# Mutating a minibinder against a MarR family regulator

The target was a MarR family DNA-binding transcriptional regulator from Bacillota, possibly one domain of it: MSNHHESVGKWISTIHRYSMIYKSRNVIQYGVGAGQWEFLNVLYQKDGISQDELAHKLNMDKTTTTRAVQKLESLGFVRRQSSEEDRRINLLFLTKMSLGIKTQFQSAMQQWTEILVQGFSEDERDLLLNMLKKISKNAVDYISDMERNV

The starting design was a 91-residue minibinder: MLEELKEELKEEKFLKKLTKEELAKIKKDFADYLKEVVKEAKKKGGNIDKDKVISIIFYYLEQISEFAGFIGESNREIKELKEEIKEEEKK

Modelled complex:
Amino acid sequence: MSNHHESVGKWISTIHRYSMIYKSRNVIQYGVGAGQWEFLNVLYQKDGISQDELAHKLNMDKTTTTRAVQKLESLGFVRRQSSEEDRRINLLFLTKMSLGIKTQFQSAMQQWTEILVQGFSEDERDLLLNMLKKISKNAVDYISDMERNV
Amino acid sequence: MLEELKEELKEEKFLKKLTKEELAKIKKDFADYLKEVVKEAKKKGGNIDKDKVISIIFYYLEQISEFAGFIGESNREIKELKEEIKEEEKK
Repeated sequence: MSNHHESVGKWISTIHRYSMIYKSRNVIQYGVGAGQWEFLNVLYQKDGISQDELAHKLNMDKTTTTRAVQKLESLGFVRRQSSEEDRRINLLFLTKMSLGIKTQFQSAMQQWTEILVQGFSEDERDLLLNMLKKISKNAVDYISDMERNV
Repeated sequence: MLEELKEELKEEKFLKKLTKEELAKIKKDFADYLKEVVKEAKKKGGNIDKDKVISIIFYYLEQISEFAGFIGESNREIKELKEEIKEEEKK
């Protein structure tokens, strides 16, 4: 019997693909692509941060972060402002347009989580989240170790 | 086992169909963006932020590449499921 259906990676890939479709369908009507979702979500939690800080929070490279921020800026969702503490640093702020869709954006995100955990008890949900965090940490730790040994 | 494999095949084909639909929307959005860039450039005599335009073009190309990769993953999965179904039907 093939281990095809027992692969952790297969199920992670399937969930990710459906999540990207869901995000695309539920946010693209506002001009926000599925890949920009995570950047905007960080800013909804705390804006007024630098682009480097945004990249760090998302564990993403500078080039990818720059492109996503530029797209959000072109759509009118993000604006830049020089830091009063260091004029060489530009801080990223939400706009009236991005604040205007905040509730719908955050509700869509929560709704997807609710869909994914449908049929689980509270104890099963807690166990699932802890296991997913552990898997995520294992992946981060392994890749970080590879980068140090290059 | 056979019925479970056939259901998985049906599900992967459905995911592929959805992925193709999203890719088509992304391609259309990219084309619309390019039309807006050309229109703006003609209106402003070529005075547009070229670095910003180039960055956004690369962003669309990355999105297209990602969804095209999902379609490739579905094609591989469908092929594997069809082969497993054939082997199961021989039993």

The site was largely helical and rich in basic residues. The binder's two helices set glutamates against target Lys10, Arg17, Arg25 and Arg67, and hydrophobic side chains against target Tyr18 and Met20. All structures and binding outcomes here came from computation, and none was measured experimentally. Each trial mutated the working design, the best binder so far, and was compared with it.

1. F67I and E77Q altered helix 2, where Phe67 lay against target Met20 and Glu77 bonded to target His4 and Lys10. The pair was predicted to be deleterious and was dropped. Neither new residue kept a stable contact, so lost packing, lost charge pairing or both may have been responsible.

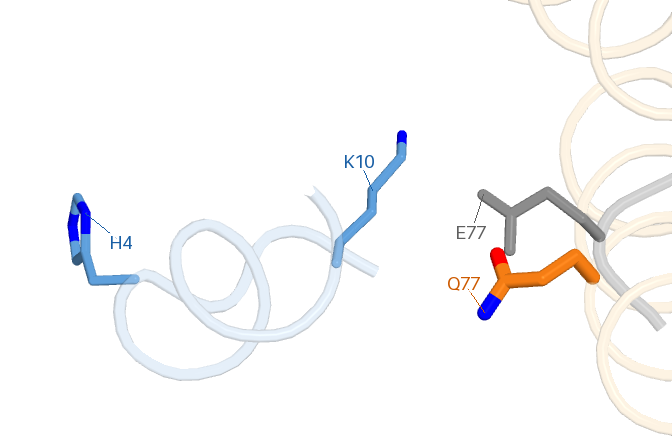
E77Q beside target His4 and Lys10, with the old side chain gray, the new one orange and target residues blue. These views use one predicted model apiece and draw its polar contacts as dashes; only those that persist from model to model count as bonds in the text.

2. E8L, I56M and Y59F changed residues that touched target His5, Lys71, and both Gln36 and Lys71, respectively. Predicted affinity was higher, and all three entered the working design. Leu8 met target His5 and Trp11, Met56 reached target Gly31 and Leu75, and Phe59 settled against target Ile28 and the Gly31–Gly33 loop. Less polar side chains probably suited these surfaces, although no mutation could be credited alone.

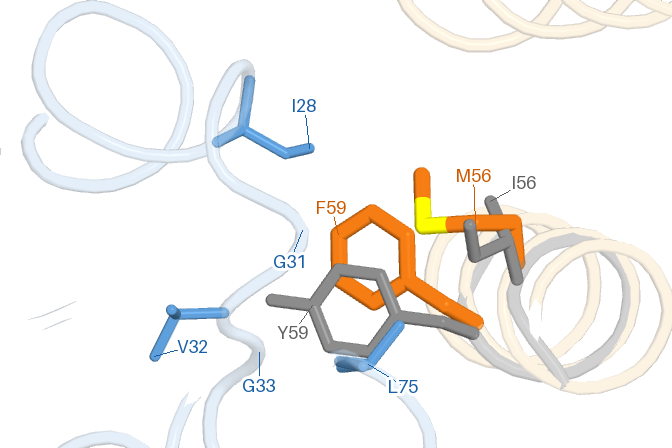
Y59F and I56M near target Ile28, Gly31, Val32, Gly33 and Leu75, with the old binder overlaid on the new pose.

3. F70S and E73M replaced Phe70, which covered target His16, Arg17 and Met20, and Glu73, which hydrogen-bonded to target Ser13 and formed a salt bridge with target Arg17. The predicted effect was strongly negative, and neither was kept. The binder could not be placed reliably, leaving no contacts to interpret. Removing an acidic partner of target Arg17 was one possible cause.

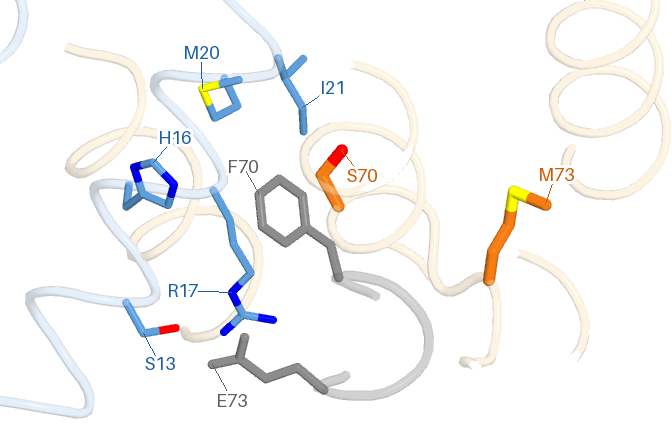
F70S and E73M overlaid on the earlier pose, near target Ser13, His16, Arg17 and Met20.

4. E73Y and E84N removed two acids from helix 2: Glu73, the partner of target Ser13 and Arg17, and Glu84, hydrogen-bonded to target His4. The variant underperformed badly in silico and was discarded. No trustworthy pose emerged. A bulky, neutral tyrosine may have been a poor substitute beside the arginine, but E84N could have contributed.

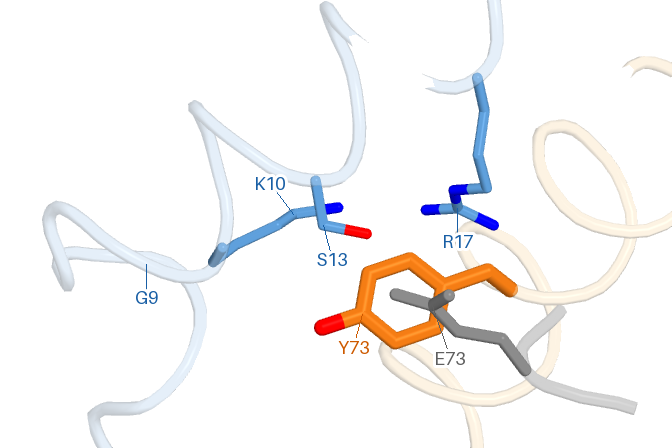
E73Y overlaid on the earlier pose, near target Lys10, Ser13 and Arg17.

5. E22K reversed the charge of a helix 1 residue bonded to target Ser24 and Arg25, while F70W enlarged the ring over target His16, Arg17 and Met20. Predicted affinity was lower, so the working design stood. Trp70 kept those neighbors and added a backbone hydrogen bond with target Arg17, but Lys22 only grazed target Arg25. Trading a salt bridge for like charges was the likelier cost.

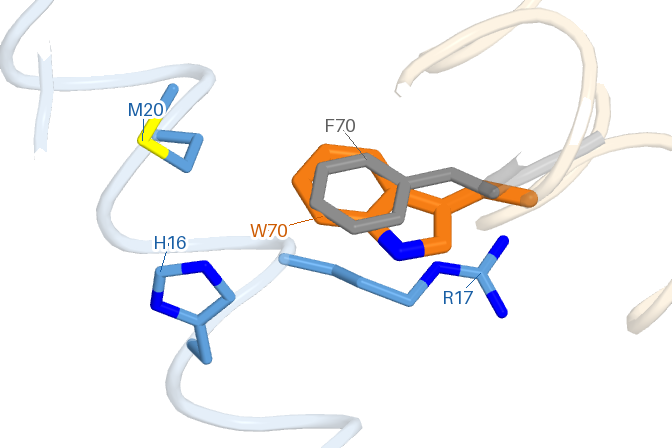
F70W beside target His16, Arg17 and Met20.

6. L15V shortened the helix 1 leucine resting on target Arg17 and Tyr18. It came with F70M, at the ring covering target His16, Arg17 and Met20, and E84W, at the acid bonded to target His4. The set was predicted to be harmful and was rejected. Val15 kept both neighbors, Met70 lost target His16, and Trp84 lay against target Met1 and His4. Glu73 also lost its bond to target Ser13, suggesting that several small disturbances added up.

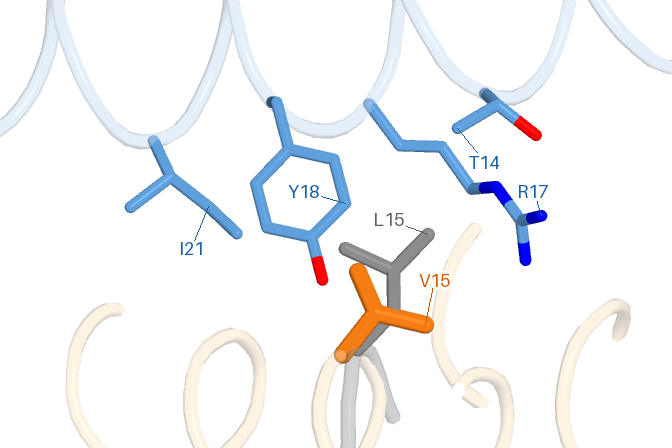
L15V among target Thr14, Arg17, Tyr18 and Ile21.

7. L15A cut back the leucine on target Arg17 and Tyr18, and K52M replaced a helix 2 lysine that brushed target Ser74, Leu75 and Met97. Predicted affinity was much lower, and both were dropped. Met52 contacted target Leu75, while Ala15 retained only target Tyr18. Alanine was probably too short to span the patch, though its effect was not isolated.

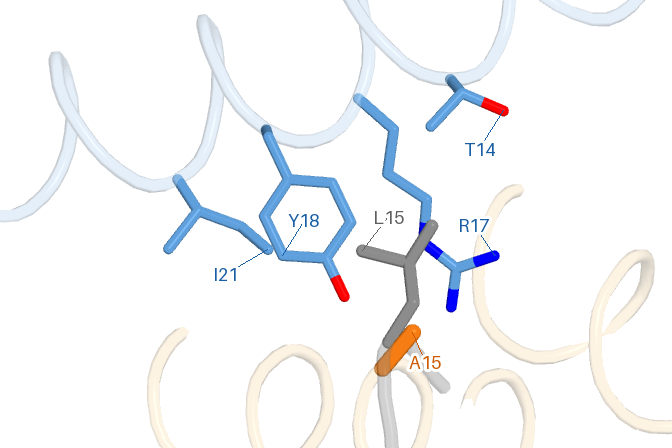
L15A among target Thr14, Arg17, Tyr18 and Ile21.

8. L8Q and F67S put polar groups where Leu8 had met target His5 and Trp11 and Phe67 had met target Met20 and Ile21. They were predicted to be strongly deleterious and were not retained. Gln8 merely skimmed target His4, Ser67 had no lasting partner, and Glu73 lost its salt bridge to target Arg17. Giving up two hydrophobic contacts plausibly loosened the interface.

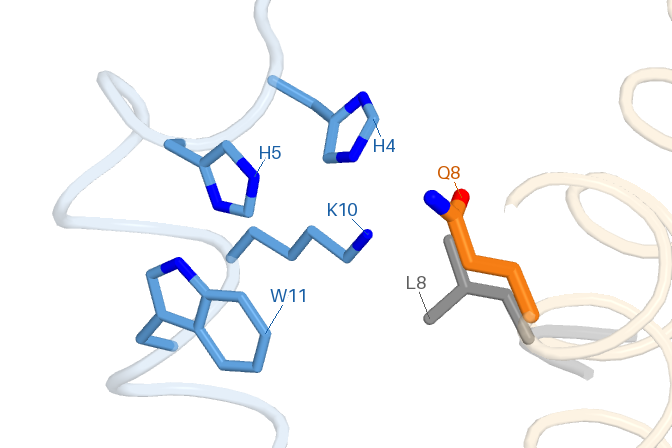
L8Q near target His4, His5, Lys10 and Trp11.

9. E22A, F67L and E73I changed the partners of target Ser24 and Arg25, Met20 and Ile21, and Ser13 and Arg17, respectively. The predicted effect was negative, leaving the working design unchanged. Ala22 hardly reached target Ser24, Leu67 made no consistent contact, and Ile73 leaned on target Arg17 without pairing its charge. Lost polar bonds probably mattered, although this variant showed that a pose could form without Glu73.

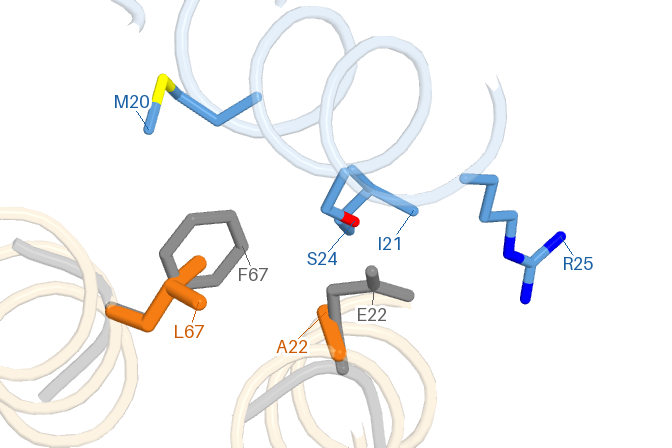
E22A and F67L beside target Met20, Ile21, Ser24 and Arg25.

10. L8I, E11G and F59S altered the leucine on target His5 and Trp11, a glutamate at the edge of target Tyr18, and the ring on target Ile28 and Gly31–Gly33. The variant greatly underperformed in silico and was set aside. Its placement was too uncertain to reveal contacts. Serine may have left the target loop uncovered, and glycine may have destabilized binder helix 1.

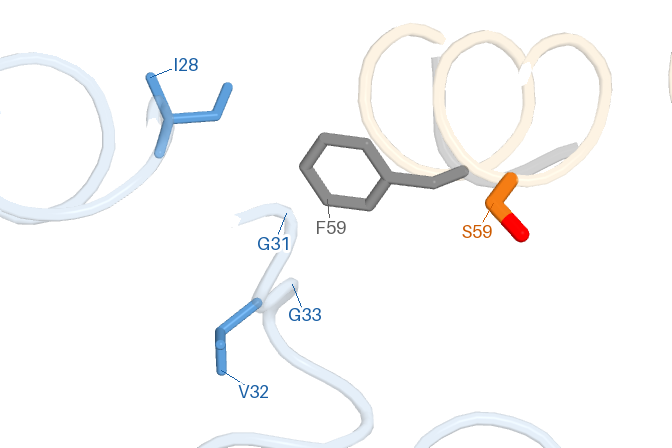
F59S overlaid on the earlier pose, near target Ile28, Gly31, Val32 and Gly33.

11. E12K reversed a helix 1 acid that bridged target Lys10 and Arg17. With it, L15M and E73T changed two more neighbors of that arginine, which also touched target Tyr18 and Ser13, respectively. The combination was predicted to be very harmful and was discarded. No dependable pose resulted, perhaps because a basic patch now faced a lysine and had lost two acidic partners.

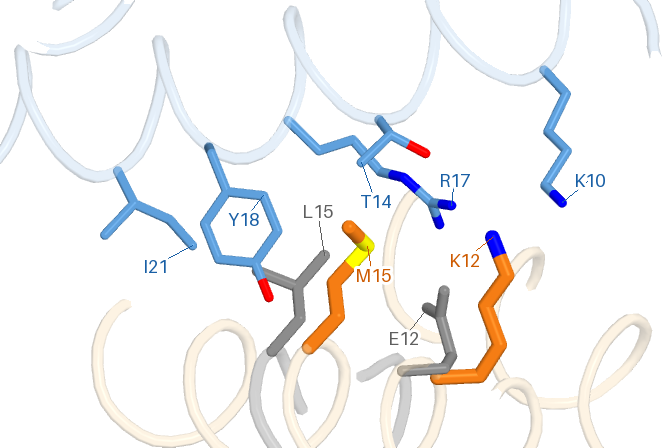
L15M and E12K near target Lys10, Arg17 and Tyr18.

12. F58D and F70S replaced two helix 2 rings: Phe58 had no stable target contact, whereas Phe70 covered target His16, Arg17 and Met20. The pair was predicted to be beneficial and joined the working design. Asp58 took over from binder Glu62 in a salt bridge with target Lys71, and Ser70 hydrogen-bonded to target Arg17. Binder Glu21 also paired with target Arg25. Polar partners apparently suited these basic residues, though either mutation could have driven the gain. Since trial 3 also included F70S, E73M became the likelier cause of that result.

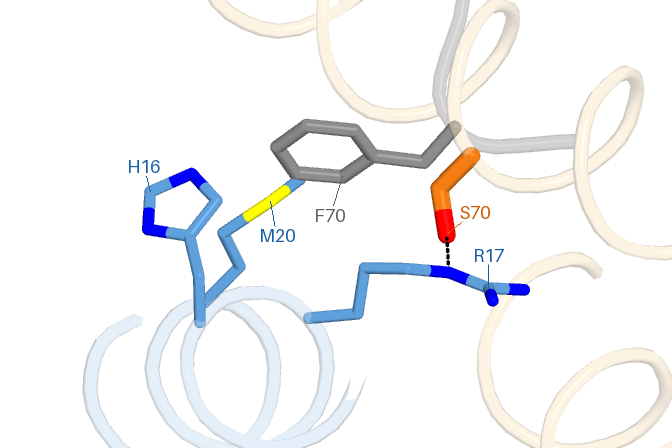
F70S beside target His16, Arg17 and Met20.

13. L8E, D51G and E66I changed the leucine on target His5 and two helix 2 acids that lightly touched target Ser74 and Met20, respectively. Predicted affinity was lower, and none was kept. Glu8 still met target His5 and Ile66 rested on target Met20, but Gly51 had no regular partner, and Met56 and Asp58 lost contacts with target Gly31 and Lys71. Glycine may have unsettled that stretch of helix.

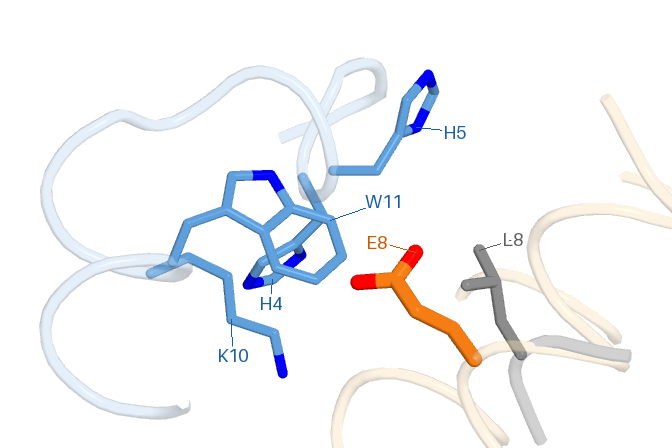
L8E near target His4, His5, Lys10 and Trp11.

14. L15Y enlarged the residue on target Arg17 and Tyr18, and E84L replaced an acid now hydrogen-bonded to target His5. The predicted effect was strongly negative, and the working design stood. Tyr15 additionally reached target Ile21, but Leu84 made no persistent contact, Leu8 left target His5, and Glu12 lost its bridge to target Lys10. The larger ring may have displaced helix 1, or the lost hydrogen bond may have mattered.

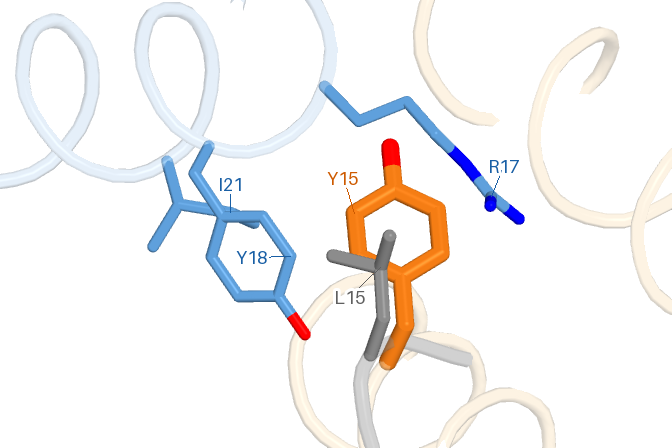
L15Y beside target Arg17, Tyr18 and Ile21.

15. E12K and D58K reversed the acids paired with target Lys10 and Arg17 and with target Lys71. They were predicted to be highly deleterious and were rejected. Lys12 sat close to target Arg17, and Lys58 found no stable partner. Charge repulsion was the likely reason, even though binder Glu62 regained its bridge to target Lys71.

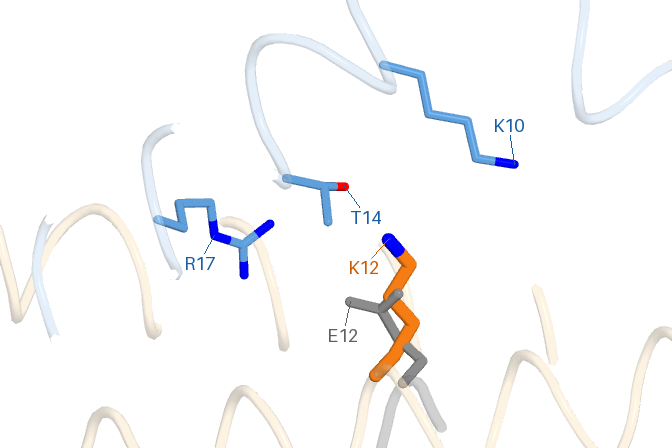
E12K near target Lys10, Thr14 and Arg17.

The best design came from trial 12 and carried E8L, I56M, F58D, Y59F and F70S. It far outperformed the start in silico, with a confidently predicted interface: MLEELKELLKEEKFLKKLTKEELAKIKKDFADYLKEVVKEAKKKGGNIDKDKVISMIDFYLEQISEFAGSIGESNREIKELKEEIKEEEKK

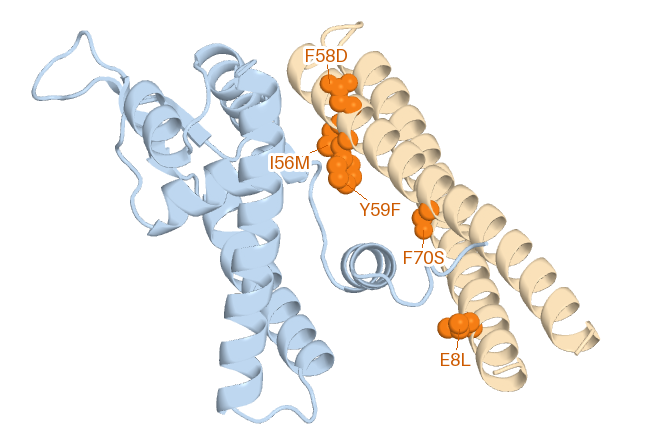
The final complex, with the target pale blue, the binder pale orange and side chains that differ from the start as orange spheres.

The predictions favored acids facing this target's basic residues: binder Glu12 for target Lys10 and Arg17, Glu73 for target Arg17, Glu21 and Glu22 for target Arg25, and Asp58 for target Lys71. A small, hydrogen-bonding serine suited binder position 70 when Asp58 and Glu73 were present, and binder Glu77, Glu80 and Glu84 supplied hydrogen bonds to target His4 and His5.

They also favored hydrophobic binder side chains of matching size: Leu8 on target His5, Leu15 on target Arg17 and Tyr18, Met56 and Phe59 around target Gly31, and Phe67 on target Met20 and Ile21. They disfavored variants that reversed or removed the pairing acids, replaced Leu15 or Phe67, made positions 8 or 59 polar, or put glycine in a helix. Because mutations always came in groups, each single-position preference remained an inference.